An arginine stands on one helix of the target, its positive charge set among leucine, methionine and valine side chains. The target is an alpha/beta hydrolase family protein from Loktanella, or possibly one domain of it. The binder is a 66-residue miniprotein whose two helices are joined by an aspartate-rich loop. All structures and binding outcomes described here come from computation, and none has been measured.

Target sequence: MSVPVRVFDGDHLRADLVRRGGRVLCVTFDYRRLDRAGFGAMTPSGRIAAAGQDQLMIATRNNDWFVNPDTTALEAVCRSLRHDYAAARALGFSMGGFGAFRMAESLSLGHVVAVSPQVSIAPGVVPFETRYRREALGFDADLGAMAGRHDPRLQGVILCDSLNLPDLTHARMLQVLFPAVRLIRLPGGGHPCTRVLRAAGRSGLIQRLAFGEAWAAGALQRAHRLARGGQPDYWRALSRATAARRPDLATAARQRAAILAAAATGGVDGDPDSA

Starting binder sequence: DDDDDNEDLYRKYMIKLKKFMKKIAARDDDDDDDDDDDDDDDDDEELEELGREVFKLYMKLLRNRR

Backbone model:
Amino acid sequence: MSVPVRVFDGDHLRADLVRRGGRVLCVTFDYRRLDRAGFGAMTPSGRIAAAGQDQLMIATRNNDWFVNPDTTALEAVCRSLRHDYAAARALGFSMGGFGAFRMAESLSLGHVVAVSPQVSIAPGVVPFETRYRREALGFDADLGAMAGRHDPRLQGVILCDSLNLPDLTHARMLQVLFPAVRLIRLPGGGHPCTRVLRAAGRSGLIQRLAFGEAWAAGALQRAHRLARGGQPDYWRALSRATAARRPDLATAARQRAAILAAAATGGVDGDPDSA
Amino acid sequence: DDDDDNEDLYRKYMIKLKKFMKKIAARDDDDDDDDDDDDDDDDDEELEELGREVFKLYMKLLRNRR
């Protein structure tokens, strides 16, 4: 097994490449970490390894959506590296989903899977997005802009909790820029929208989809649908999403969440939402 | 005048973005039925048109921010 090689080493961005002689470059991105203290470790994917493909792991020092003084220099390395491969595919979660779309041109990606991605965090572009206002203070909206540098032929999938209006709005804005990218709704999945899949032990379907197994799209939708009704957080999300328009449904969903929470552990401490 | 034009452009952007978001919200889980609805036949096209207009205004805002 090849050891990762540092192919970009900047003050704000790093990229590590695992070479296996593959003709497909599989790109994975870091995600937002609430307790971030510099660069985190990125572990090579066992599924990419089993497929014999090369992996490029892109990490950032801060929760900056990969938009920083190193962005352009990393893009130059990505353009050069890309020449060694017949195809490139990417997977990213939240901030990493933004990174996948923002760097798709420099990586000449043919396919992306993005889980709960953002189109931007700039308040002037996405005033509905209030979760990342601190990080947005240093965000260069022009350097972070995808419009004007994107390839609209990019194919892929966005996974999104459709009960989360900000996340759904991001997804729909991304589809305007990338009309060949399909939206898969995982209602009540949370942020990232795959929490139900993780609780059901089906997170592996996401990497299968990202790195070539198109059948996994239907499988993850079915797995989410089958498992979501047993999750109190699904019913809480449904209650919040329907409160104004369908108050009777919202009340019933809140009651269902309480019943499920009581039956499971008799008052397990609530889980905080992750960002 | 340029500042006034940019403020007007941003107001237009916000109006279109709000319309876009309202259309998204109205089409949410209420439309997960896969039957063909007569009242829904052109809504995808309207949403796509709204989205294109949002980004056209956004691109103008980017070019004018100097």
């Amino acid at each position: 097994m090849s050891v990762p090689v540092r192919v970009f080493d900047g003050d704000h961005l790093r990229a590590d490449l695992v070479r296996r002689g593959g003709r497909v470059l599989c790109v994975t991105f870091d995600y937002r970490r609430l307790d971030r203290a510099g660069f985190g470790a990125m572990t090579p994917s066992g599924r990419i390894a089993a497929a014999g493909q090369d992996q490029l792991m892109i990490a950032t020092r801060n929760n900056d959506w990969f938009v920083n003084p190193d962005t352009t220099a990393l893009e130059a390395v990505c353009r050069s590296l890309r020449h060694d491969y017949a195809a490139a595919r990417a997977l990213g979660f939240s901030m990493g989903g933004f990174g996948a779309f923002r760097m798709a041109e420099s990586l000449s990606l043919g396919h992306v899977v993005a889980v709960s991605p953002q189109v931007s965090i700039a308040p002037g572009v996405v005033p509905f997005e209030t979760r990342y206002r601190r990080e947005a203070l240093g965000f260069d909206a022009d350097l972070g802009a995808m419009a004007g540098r994107h390839d609209p032929r990019l194919q892929g999938v966005i996974l999104c909790d459709s009960l989360n209006l900000p996340d759904l709005t991001h997804a729909r804005m991304l589809q305007v820029l990338f009309p060949a990218v399909r939206l898969i709704r995982l209602p009540g999945g949370g942020h990232p929208c795959t929490r139900v899949l993780r609780a059901a032990g089906r997170s592996g379907l996401i990497q299968r989809l990202a790195f070539g197994e198109a059948w996994a799209a239907g499988a993850l939708q079915r797995a989410h649908r089958l498992a979501r009704g047993g999750q109190p957080d699904y019913w809480r999300a449904l209650s919040r999403a329907t409160a104004a328009r369908r108050p009777d449904l919202a009340t019933a969903a809140r009651q269902r969440a309480a019943i499920l929470a009581a039956a499971a552990t008799g008052g397990v401490d609530g889980d905080p939402d992750s960002a | 005048d340029d500042d006034d034009d940019n403020e007007d452009l941003y107001r237009k952007y916000m109006i279109k973005l709000k319309k876009f978001m309202k259309k998204i919200a109205a089409r949410d889980d209420d439309d997960d039925d896969d039957d063909d609805d007569d009242d829904d036949d052109d809504d995808d096209e309207e949403l796509e048109e709204l989205g294109r207009e949002v980004f056209k205004l956004y691109m103008k805002l980017l070019r004018n921010r100097r």

That arginine is the target's R172. The binder's first helix runs from the target's G124–F128 loop across the L165–M173 stretch, while its second helix covers the target's M173, V176 and L177 and reaches D142 and A147. Each step mutates the running best, initially the starting design.

Step 1 is Y10→A, removing a first-helix ring that rests on the target's G124. Applied to this binder, it yields a predicted affinity about equal to that of the running best, which stays in place. Alanine makes no lasting contact. Elsewhere, the binder's D41 forms a salt bridge with the target's R172, and the binder's L47 leaves that arginine. The tyrosine's contact appears dispensable.

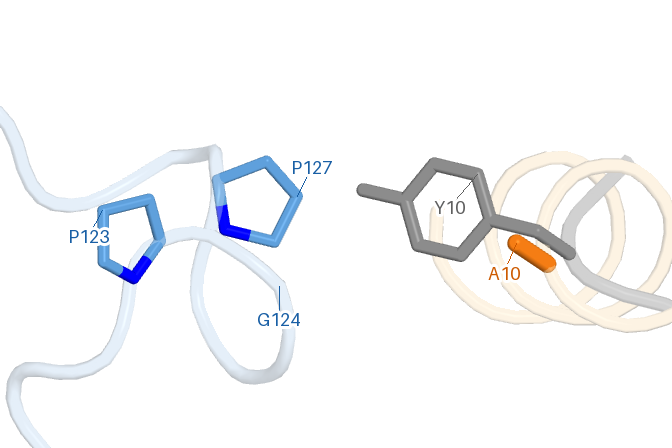
Y10→A near the target's P123, G124 and P127, with the old side chain gray, the new one orange and target residues blue. The close-ups each come from a single predicted structure, whose polar contacts are dashed; the text counts only contacts that most of the models share.

Step 2 is F20→R + D28→H, both in the first helix. F20 lies against the target's R172 and M173, while D28 grazes its S162 and L168. With this pair, the binder is expected to bind far less avidly, and it is set aside. No reliable bound arrangement emerges. Exchanging a nonpolar ring for a positive charge beside the target's R172 is a plausible cause, although the histidine may share the blame.

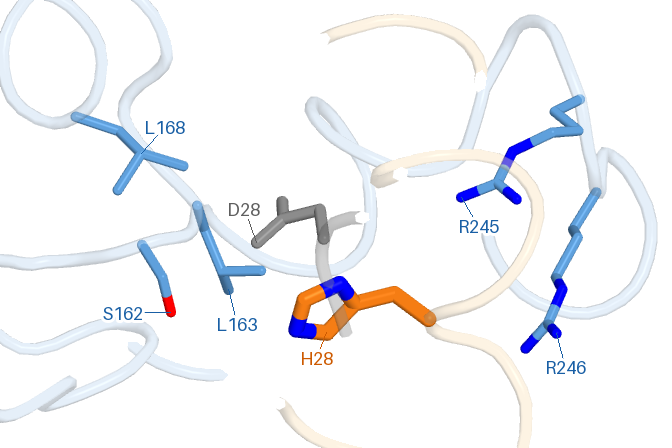
D28→H, laid onto the earlier design's pose, near the target's S162, L163, L168, R245 and R246.

For step 3, consider M21→D + F55→L. M21, in the first helix, touches the target's F128 and T169; F55, in the second, covers its M173, V176 and L177. Predicted affinity is sharply lowered, and the pair is dropped. The complex cannot be modelled with confidence. Aspartate would be costly to bury and leucine fills less space than phenylalanine, so either could spoil the packing.

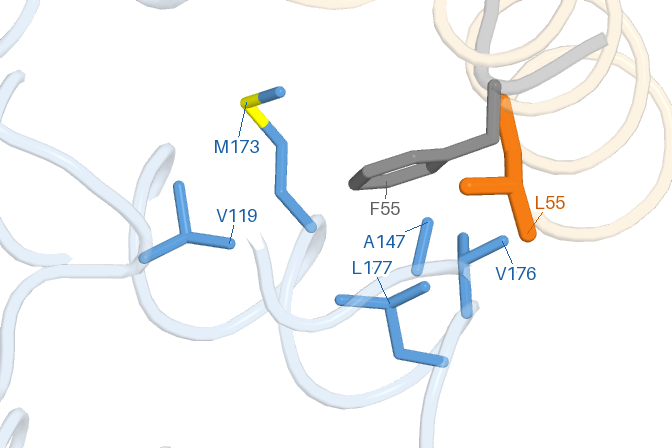
F55→L near the target's V119, A147, M173, V176 and L177.

Step 4 evaluates D30→L + L62→M. D30, late in the first helix, brushes the target's R245, and L62, in the second, leans on its D142. This binder is predicted to bind about as strongly as the running best, so neither mutation is kept. L30 meets the target's T242, M62 still touches D142, and the binder's Y58 gains contact with the target's A147. Methionine, like leucine, offers no charge to complement the aspartate, which may explain why little changes there.

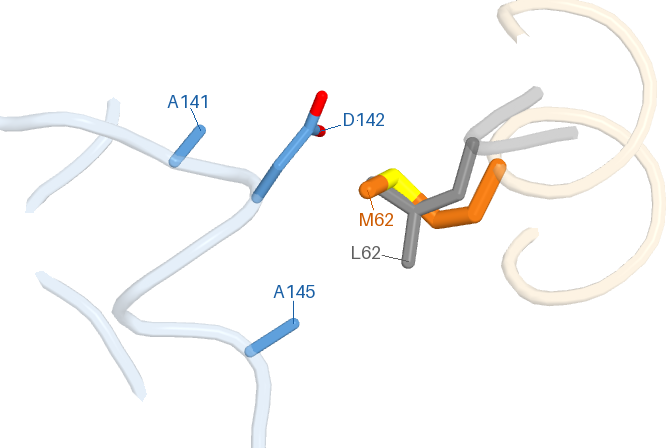
L62→M near the target's A141, D142 and A145.

Step 5 is D28→E + D33→Y. D28 only skims the target's S162 and L168, and D33, in the loop, has no stable partner. The pair yields a binder predicted to be tighter, which becomes the running best. E28 lies along the target's L168 and forms a salt bridge with R185, while Y33 packs against the target's L238 and hydrogen-bonds through its backbone to R228. The binder's D41 also pairs with the target's R172 and R185, though the binder's L62 loses D142. A longer acid and a broad ring probably reach surface that aspartates cannot, but their contributions are not separated.

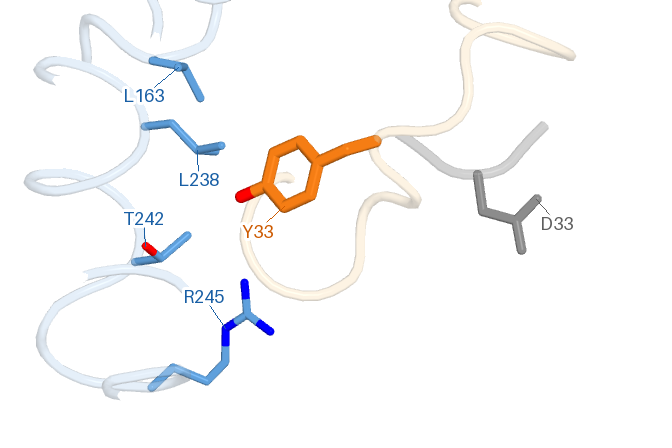
D33→Y, with the old binder laid onto the new pose, near the target's L163, L238, T242 and R245.

Step 6 is Y13→D, at a first-helix tyrosine that both packs against the target's V125 and hydrogen-bonds to its backbone. With this mutation, the binder is predicted to bind much less avidly, and the tyrosine stays. No dependable pose is found. Because this is a lone mutation, the loss traces to position 13. Aspartate presumably lacks the reach for the hydrogen bond and puts a charge where the ring covered a valine.

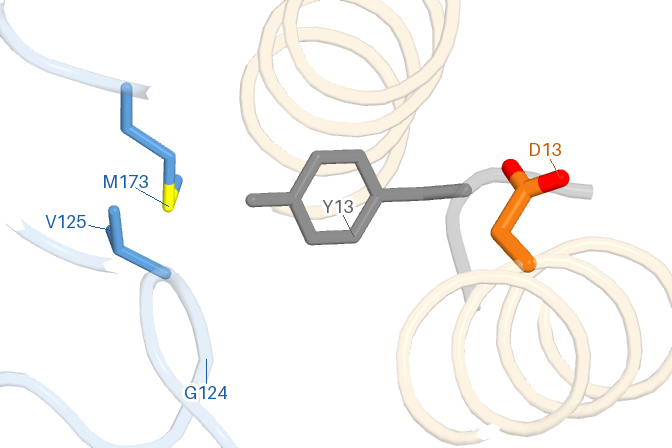
Y13→D near the target's G124, V125 and M173.

For step 7, consider Y13→M + I24→Q + Y33→A. Y13 holds the target's V125, I24 sits in the first helix against the target's L168, T169 and R172, and Y33 touches its L238 and R228. Computed affinity is greatly lowered, and all three are discarded. The binder has no convincing placement. Methionine, like aspartate, lacks tyrosine's ring and hydroxyl, but a polar residue at 24 or the missing ring at 33 could matter as much.

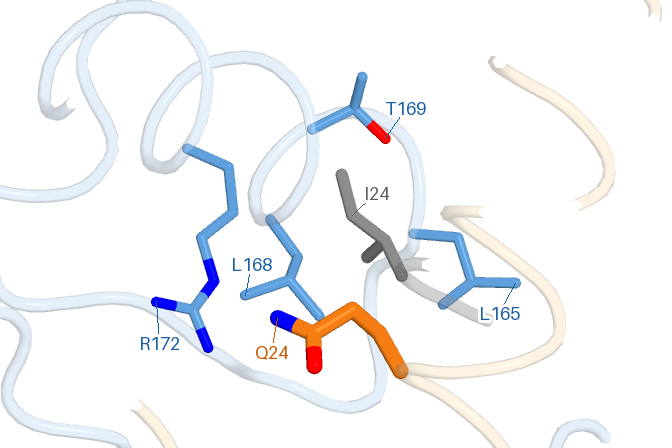
I24→Q near the target's L165, L168, T169 and R172.

Step 8 evaluates D31→H, where the aspartate, at the end of the first helix, hardly reaches the target's R185. This binder is predicted to bind more strongly and takes over as the running best. H31 packs against that arginine. The binder's E28 also gains a salt bridge with the target's R172, and the binder's D40 meets the target's R182. The flat histidine ring may suit the arginine's flat guanidinium group, and removing one acid from a crowded run may help the others settle.

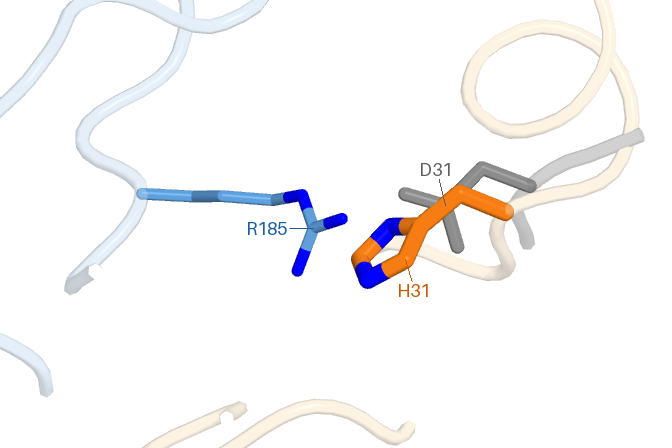
D31→H beside the target's R185.

Step 9 is K22→P + D36→I. K22, in the first helix, has no persistent target contact, and D36, in the loop, grazes the target's R225. The pair yields a much looser predicted binder and is not retained. P22 brushes the target's R245, I36 packs on Q221, and the binder's L62 meets the target's A145. However, the binder's L17 and F20 both lose the target's M173, and the binder's I24 loses T169. Proline cannot donate a helical backbone hydrogen bond, so a distorted helix is a likely explanation, though isoleucine is not tested alone.

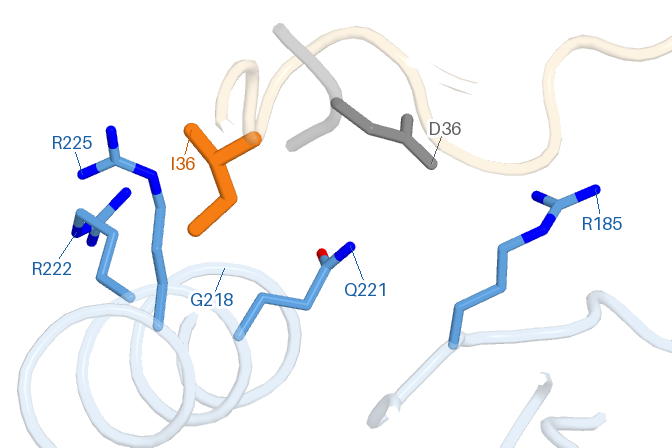
D36→I near the target's R185, G218, Q221, R222 and R225.

Step 10 is L17→E + Y33→F + D36→E. L17, in the first helix, rests on the target's P127 and M173; Y33 now lies against its L163 and P187; and D36 just reaches R225. With these three, the binder is expected to bind far less avidly, so the running best stands. No trustworthy complex is obtained. The loop mutations are conservative, making a charge between the target's proline and methionine the chief suspect, though an unproven one.

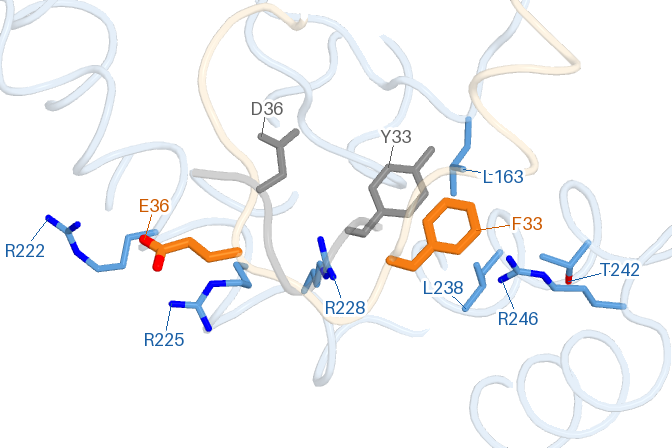
Y33→F + D36→E near the target's L163, R222, R225, R228, L238, T242 and R246.

For step 11, consider D36→S, again at the aspartate that skims the target's R225. Predicted affinity is neither appreciably raised nor lowered, and the mutation is not adopted. Serine finds no regular partner, and the binder's D40 loses the target's R182. The charge at position 36 seems to contribute little here.

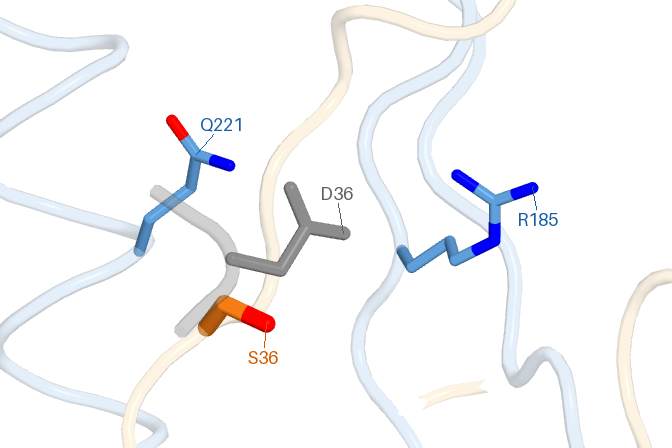
D36→S near the target's R185 and Q221.

Step 12 evaluates R27→I + L62→R. R27, in the first helix, sits close to the like charge of the target's R185, while L62 now only grazes the target's D142 and A145. This binder is predicted to bind more strongly, and both mutations are carried forward. R62 forms a salt bridge with the target's D142, packs on A145 and hydrogen-bonds to the backbone of A147. I27 lightly touches the target's R172 and R185. The binder's D40 and D41 gain hydrogen bonds to the target's R185, Q175 and L183, while the binder's A25 loses the target's L165. Relieving repulsion at 27 and supplying, at 62, the charge that leucine and methionine lack could both help.

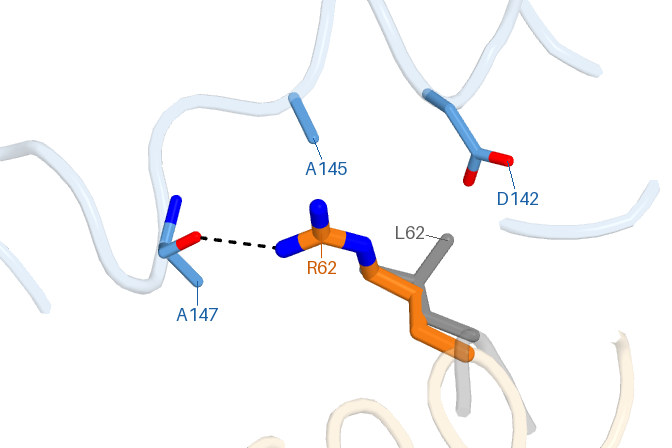
L62→R near the target's D142, A145 and A147.

Step 13 is D39→Q, at a loop residue that packs on the target's R185 and shares a backbone hydrogen bond with it. It yields a binder predicted to be roughly equivalent to the running best, which is retained. The backbone of Q39 bonds instead to the target's Q221. The binder's D36 gains a salt bridge with the target's R225, while the binder's R65 loses one with D142. These exchanges may simply cancel.

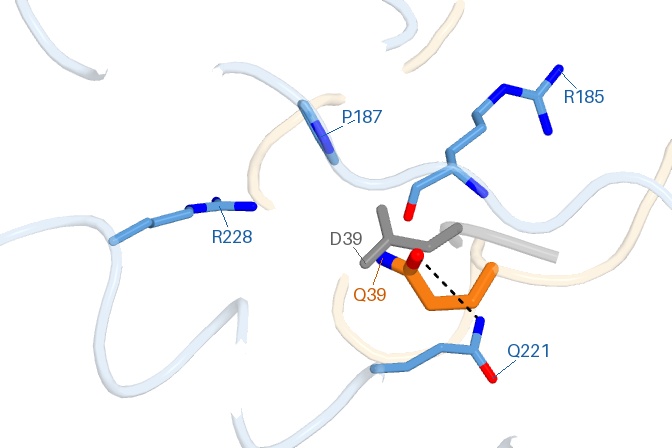
D39→Q near the target's R185, P187, Q221 and R228.

Step 14 is D29→N + D36→S + D44→M. D29, in the first helix, packs and forms a salt bridge with the target's R245; D36 brushes R225; and D44, in the second helix, has no lasting contact. With this trio, the binder is predicted to bind more avidly, and it becomes the running best. N29 keeps the packing without the salt bridge, the backbone of S36 bonds to the target's R185, and M44 grazes R172. The binder's F20, I24 and D32 gain the target's T169, L165 and R246, respectively, while the binder's H31 and D40 lose R185 and its D41 loses the bridge to R172. Shedding three acids may ease repulsion within the binder, but the contacts do not single out a cause, and D36→S alone made little difference earlier.

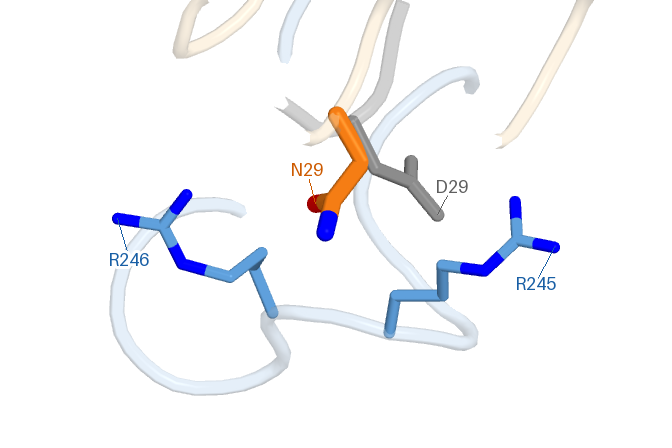
D29→N near the target's R245 and R246.

This design is the best overall, with a confidently modelled interface and far stronger predicted binding than the start. It carries R27→I + D28→E + D29→N + D31→H + D33→Y + D36→S + D44→M + L62→R.

Final binder sequence: DDDDDNEDLYRKYMIKLKKFMKKIAAIENDHDYDDSDDDDDDDMEELEELGREVFKLYMKLRRNRR

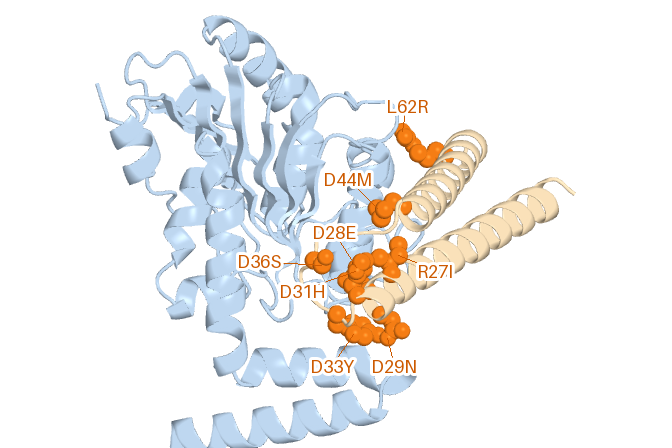
The final complex, with the target pale blue, the binder pale orange and side chains that differ from the start shown as orange spheres.

For this target, the predictions favor a largely nonpolar helical face bordered by matched charges. The binder's Y13 supplies a ring and a hydrogen bond at the target's V125, whereas its Y10 appears optional. The binder's L17, F20, M21, I24 and F55 cover the target's P127, F128 and the L165–L177 surface; bulky nonpolar side chains are favored there, although these positions were only changed in combinations.

Around that core, the predictions favor glutamate at binder position 28 and histidine at 31 near the target's R185, tyrosine at 33 against its L163 and L238, and arginine at 62 facing its D142. The remaining loop aspartates pair with the target's arginines, but an unbroken acidic run seems unnecessary. The choices to avoid are aspartate at binder position 13 and, less certainly, charged or polar residues in the nonpolar face, proline within the first helix, and positive charge beside the target's R172 or R185.